# Designing a minibinder against an Amycolatopsis nuclear transport factor 2 family protein

The target is a nuclear transport factor 2 family protein from Amycolatopsis.

Target sequence: MSAESARWAIQDLIMTYAARIDAGDLAGVGELFREGTLHSGGGRSGREAVENWFRDILIIHPDGTPRTRHVTTNVRIAPGEDTASAHSYFTVFQAAEDFPLQPIAAGHYDDRFVRRGGEWLFAERTPVLQLTGDLTRHLRMDVVRAAGAGR

Starting binder sequence: SRYHVDDNTRMIGISLARNIAKGLGDPDARALLQRIIDSDDDDEFVDLVAEHKDRFLALYERVRRAR

All structures and outcomes here are computed rather than measured, with each effect judged by comparing predicted interfaces.

## Helices 1 and 3 against target residues 135 to 145

Phe45Leu shrinks a residue in binder helix 3 that rests against target Val144. Predicted affinity falls sharply, and the starting design remains the incumbent. Leu45 finds no lasting contact with the target, and binder Phe56 loses target Met141. Leucine is still hydrophobic, so what is missing is probably the ring's reach or shape.

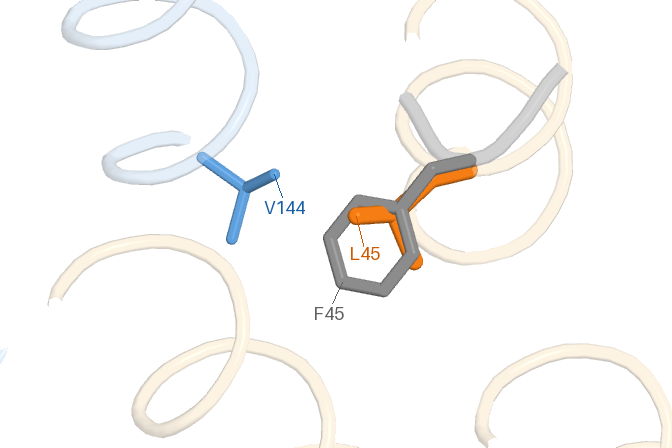
Phe45Leu beside target Val144, with the old side chain in gray, the new one in orange and the target in blue. Only one of the repeated predictions is pictured each time, with dashes for its possible hydrogen bonds; the description keeps to bonds found in a majority of the models.

Leu16Phe enlarges a residue in binder helix 1 that lies against target Leu135 and Thr136. Predicted affinity rises, making this variant the incumbent. Phe16 keeps both contacts and adds target Leu139 and Met141. Binder Tyr60 now hydrogen-bonds to target Asp134, and both Tyr60 and binder Arg64 engage target Thr136, although binder Phe56 leaves Met141. The ring may cover this nonpolar patch more fully, but the new contacts elsewhere could also contribute.

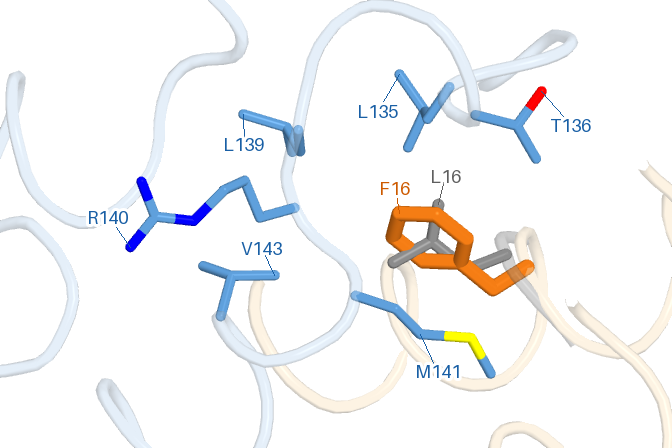
Leu16Phe among target Leu135, Thr136, Leu139 and Met141.

Ala50Lys puts a positive charge on binder helix 3, where alanine only grazes target Arg145. The result is a steep fall in predicted affinity. Lys50 settles on no partner, and binder Tyr3, Val49 and Lys53 lose their respective contacts with target Arg145, Val144 and Asp142, the last a salt bridge. Repulsion between the new lysine and Arg145 is a likely cause.

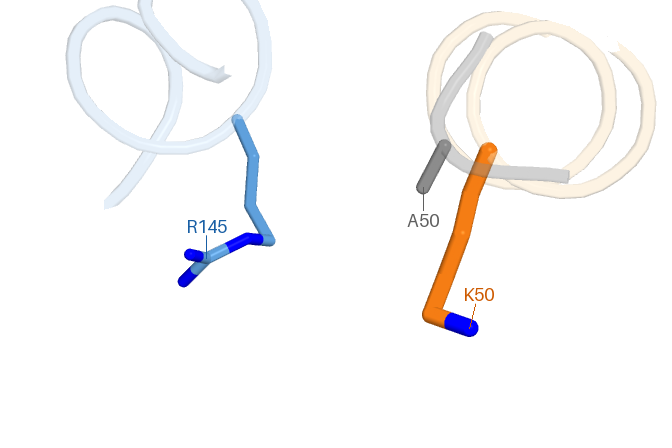
Ala50Lys near target Arg145.

## The binder's N-terminal loop and helix 1

His4Ser, Ser15Glu and Asn19His arrive together. Binder His4 shares a backbone hydrogen bond with target Gly148, while Ser15 and Asn19 touch target Thr132 and Asp134, respectively, and both hydrogen-bond to the backbone of target Gly133. Predicted affinity falls far below the incumbent's. Ser4 keeps the backbone bond, Glu15 stays on Thr132, and His19 touches target Asp134 and Thr136, but both bonds to Gly133 disappear. Larger side chains may fit this target loop poorly, though no substitution is tested alone.

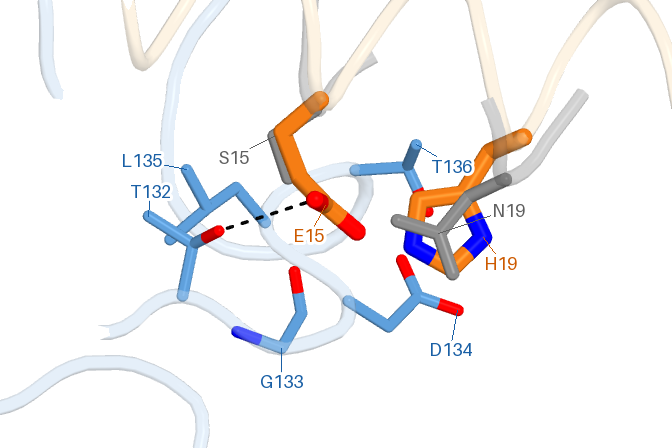
Asn19His and Ser15Glu along the target loop from Thr132 to Thr136.

The next variant combines His4Met, Asp6Asn and Thr9Val. Besides the His4 backbone bond, it involves the faint contact of binder Asp6 with target Gly41 and Gly42, and the packing of Thr9 against target Val144 and Ala147. Predicted affinity falls heavily. Met4 and Val9 preserve the old contacts, and Asn6 has no stable partner. Binder Met11 gains target Leu131, while binder Arg64 loses its hydrogen bond to target Thr136. These modest shifts do not explain so large a fall.

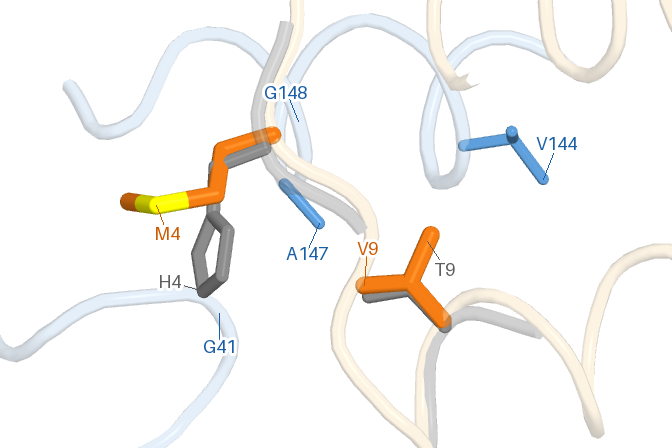
Thr9Val and His4Met with target Gly41, Val144, Ala147 and Gly148.

## Nonpolar contacts at target Met141, Leu129 and Val144

His52Phe replaces a residue in binder helix 3 that has no consistent contact with the target. Predicted affinity rises, and the incumbent now carries both Leu16Phe and His52Phe. Phe52 lies against target Met141, and binder Lys53 adds packing against target Asp142, although binder Tyr60 loses its bond to target Asp134. A nonpolar ring probably suits the methionine side chain better than the more polar histidine does.

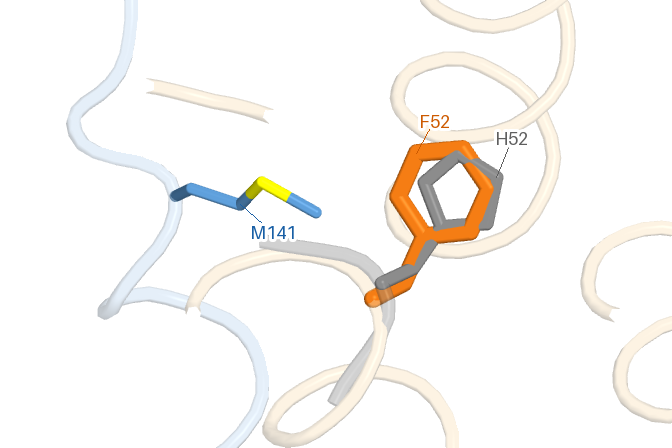
His52Phe beside target Met141.

Val49Tyr introduces a large ring one helical turn away, where valine touches target Val144. Here predicted affinity falls. Tyr49 retains Val144, reaches target Met141 and hydrogen-bonds to its backbone, and binder Leu57 also meets Met141. However, binder Phe52, Lys53 and Tyr60 lose their packing against target Met141, Asp142 and Thr136, respectively. The tyrosine seems to win its contacts at its neighbors' expense.

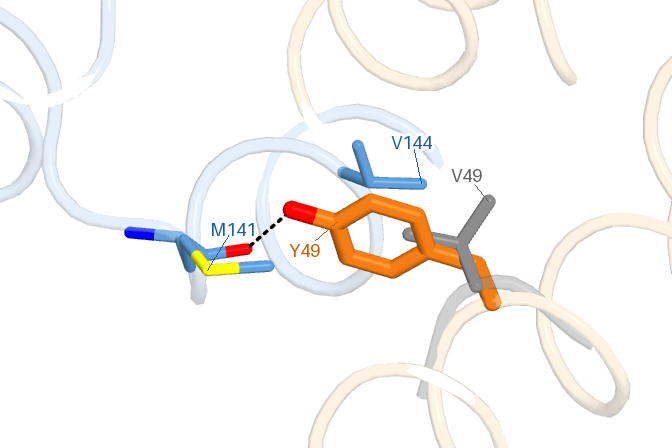
Val49Tyr with target Met141 and Val144.

Met11Leu alters a residue in binder helix 1 that sits against target Leu129 and Gln130. Predicted affinity is essentially unchanged, so the incumbent keeps methionine. Leu11 holds both contacts and adds target Thr132, suggesting that either nonpolar side chain can cover this strand.

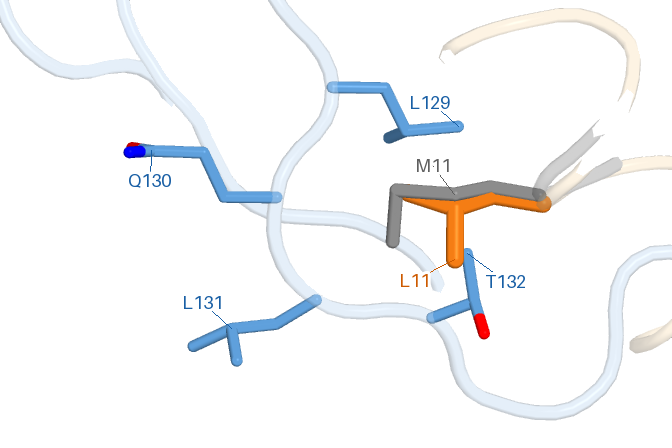
Met11Leu along the target strand from Leu129 to Thr132.

Phe45Asn exchanges the ring against target Val144 for a small polar amide. Predicted affinity falls steeply. The binder can no longer be placed reliably on the target, so its contacts cannot be read. Together with Phe45Leu, this suggests that the position needs a large hydrophobic side chain.

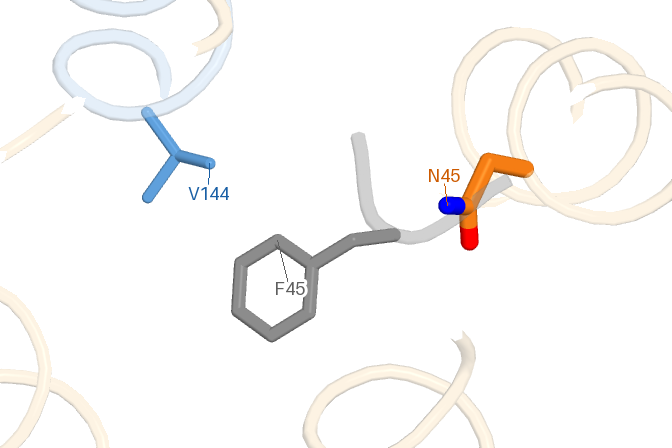
Phe45Asn near target Val144, with the variant overlaid on the incumbent's pose.

Phe45Pro, Ala50Tyr and Tyr60Phe change the ring on target Val144, the alanine grazing target Arg145 and the tyrosine against target Thr136. A large fall in predicted affinity follows, with no trustworthy arrangement of the complex. Proline removes the ring and tends to disrupt helices, which makes it a plausible culprit, but the three effects cannot be separated.

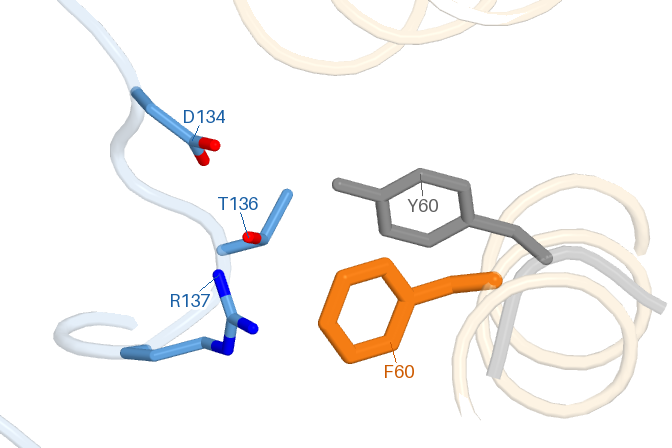
Tyr60Phe near target Asp134, Thr136 and Arg137, with the variant overlaid on the incumbent's pose.

## Aromatic side chains along the target's C-terminal helix

Tyr3Trp enlarges a binder loop residue that lies across target Arg145, Gly148 and Ala149. Predicted affinity falls. Trp3 touches the same residues, and binder Phe16 gains target Arg140, so the contacts leave the preference for tyrosine unexplained.

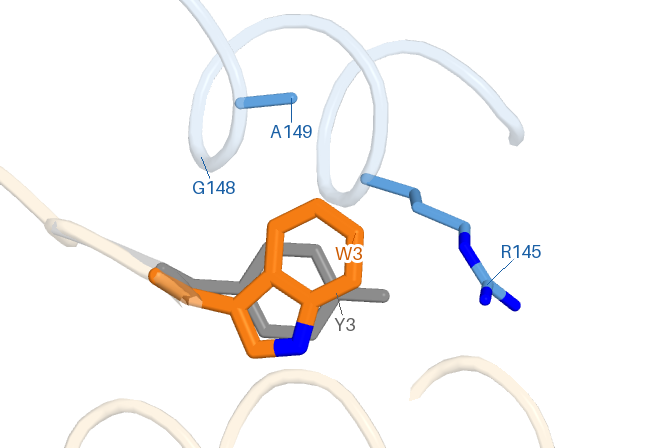
Tyr3Trp with target Arg145, Gly148 and Ala149.

Phe52Met trades the ring against target Met141 for a flexible nonpolar chain. With this substitution, predicted affinity falls sharply. Met52 has no persistent target contact, and binder Lys53 and Tyr60 lose packing against target Asp142 and Thr136. New contacts from binder Phe16 to target Val143 and binder Phe56 to Met141 evidently do not compensate. Position 52 appears to need a ring's shape as well as hydrophobicity.

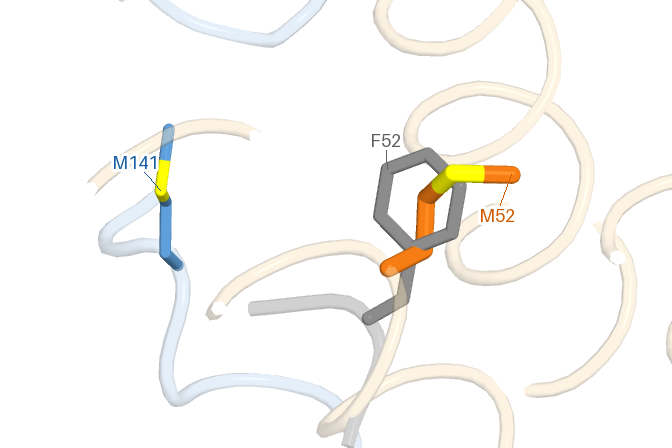
Phe52Met beside target Met141.

Phe52Tyr adds a hydroxyl to the same ring on target Met141. Predicted affinity holds about level, and Phe52 stays. Tyr52 preserves the contact, binder Leu57 also reaches Met141, and binder Tyr60 regains its hydrogen bond to target Asp134. The six-membered ring, absent from histidine and methionine, is probably the feature that matters.

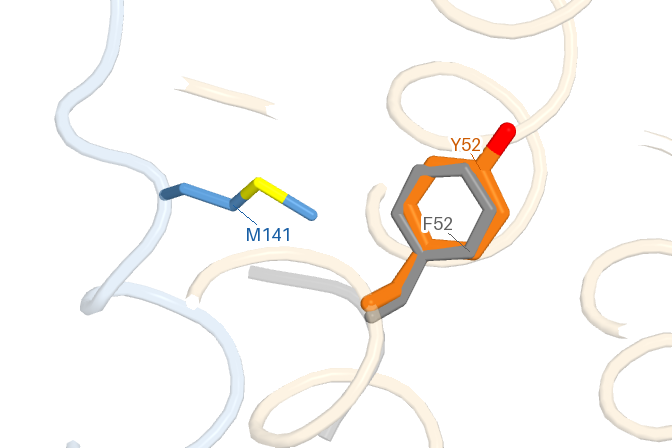
Phe52Tyr beside target Met141.

## Around target Asp134, Asp142 and Arg145

Ser15Asp places an acid where serine touches target Thr132 and hydrogen-bonds to the backbone of target Gly133. There is little change in predicted affinity, and the substitution is not carried forward. Asp15 hydrogen-bonds to Thr132 and the backbone of target Leu135, but gives up Gly133 and sits near negatively charged target Asp134. The new bonds may roughly offset these costs.

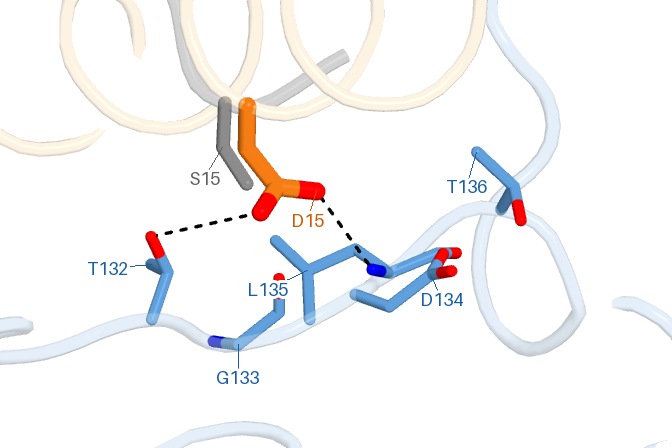
Ser15Asp along target residues Thr132 to Thr136.

Val46Asp puts a negative charge on binder helix 3, where valine leans against target Arg145. Predicted affinity falls a long way. Asp46 forms no salt bridge or other lasting target contact. Binder Tyr3, His4 and Phe45 lose target Arg145, Gly148 and Val144, respectively, and binder Lys53 ends up near the like charge of Arg145. Arginine offers a nonpolar stem as well as a charged tip, and this position seems to depend on nonpolar packing.

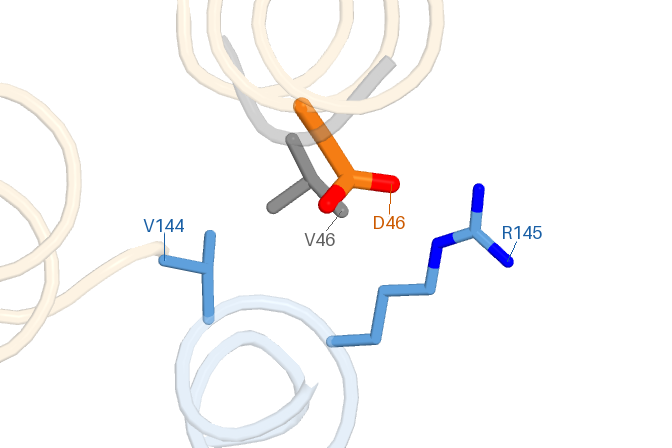
Val46Asp with target Val144 and Arg145.

Lys53Leu removes the charge from a binder residue that touches target Met141 and Asp142 and forms a salt bridge with the latter. Predicted affinity falls. Leu53 keeps only Met141, while binder Phe52 loses Met141 and binder Tyr60 loses target Thr136. Binder Phe16 and Leu57 pick up target Val143 and Met141. The salt bridge may help hold helix 3 in position.

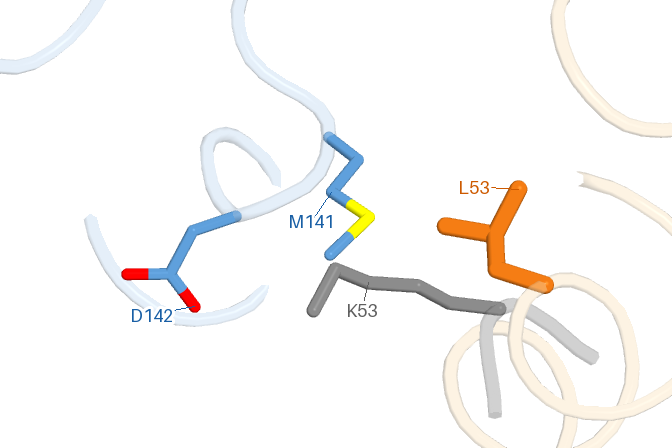
Lys53Leu with target Met141 and Asp142.

Lys53Met replaces the same partner of target Met141 and Asp142 with an unbranched, neutral chain. Again, predicted affinity falls. Met53 touches Met141 alone, and the surrounding contacts shift just as they do with leucine. Because methionine approximates lysine's shape, the missing charge is the likeliest explanation for both results.

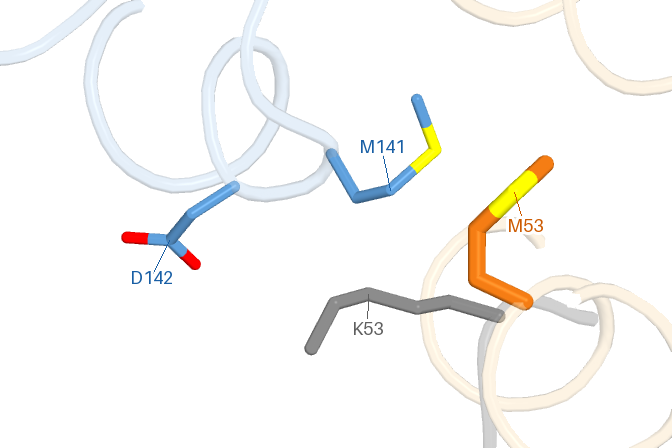
Lys53Met with target Met141 and Asp142.

Phe16Leu, Asn19Ser and Ala50Glu are made together. In the incumbent, Phe16 covers target Leu135, Thr136, Leu139 and Met141, Asn19 touches target Asp134 and bonds to the Gly133 backbone, and Ala50 brushes target Arg145. Predicted affinity rises, and all three substitutions pass into the new incumbent.

Glu50 lies against Arg145 and forms a salt bridge with it, despite the nearby negative charge of target Asp142. Leu16 gives up Leu139, Ser19 only skims the target loop, and binder Val49 gains Met141. The new salt bridge is a plausible source of the gain, given how poorly lysine fares at position 50, but no variant isolates it.

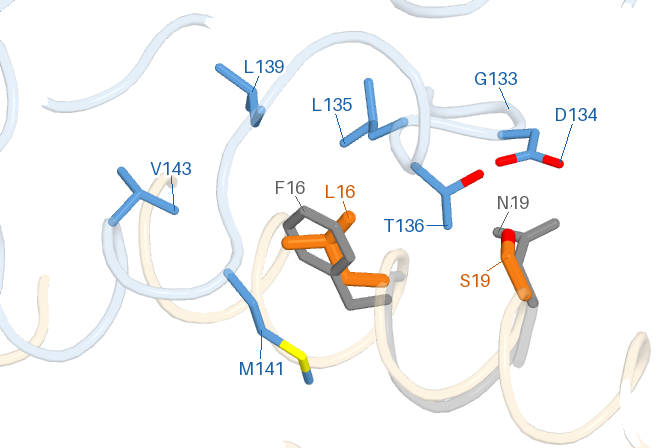
Phe16Leu and Asn19Ser with target Gly133 to Thr136, Leu139, Met141 and Val143.

## The whole interface

This last variant is the best overall, with a confidently modelled interface and a predicted affinity far above the starting design's. It carries Asn19Ser, Ala50Glu and His52Phe, with position 16 back at leucine.

Final binder sequence: SRYHVDDNTRMIGISLARSIAKGLGDPDARALLQRIIDSDDDDEFVDLVEEFKDRFLALYERVRRAR

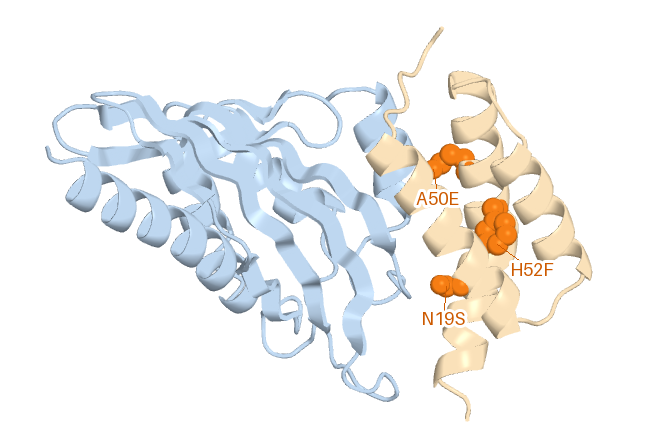
The final complex, with the target in pale blue, the binder in pale orange and the side chains changed from the start as orange spheres.

The predictions favor a binder that covers target Met141 and Val144 with nonpolar side chains of particular shapes: phenylalanine at binder position 45, phenylalanine or tyrosine at 52, and compact valine rather than tyrosine at 49. Around this patch they favor complementary charges, with binder Lys53 facing target Asp142 and, less certainly, binder Glu50 facing target Arg145. That arginine also serves as a packing surface for binder Val46 and Tyr3.

Along the target's strand and loop, the predictions allow more choice. Binder position 11 accepts methionine or leucine, and 15 accepts serine or aspartate. At 16, phenylalanine is favored as a single substitution, although the best design has leucine. Binder Asn8, Ile12 and Ile20 also contact the target, but their preferences are untested.

The predictions argue against removing the rings at binder positions 45 and 52, enlarging 3 or 49, neutralizing 53, or placing lysine at 50 or aspartate at 46. Extra contacts at one position are not enough to raise predicted affinity, particularly when neighboring residues lose theirs.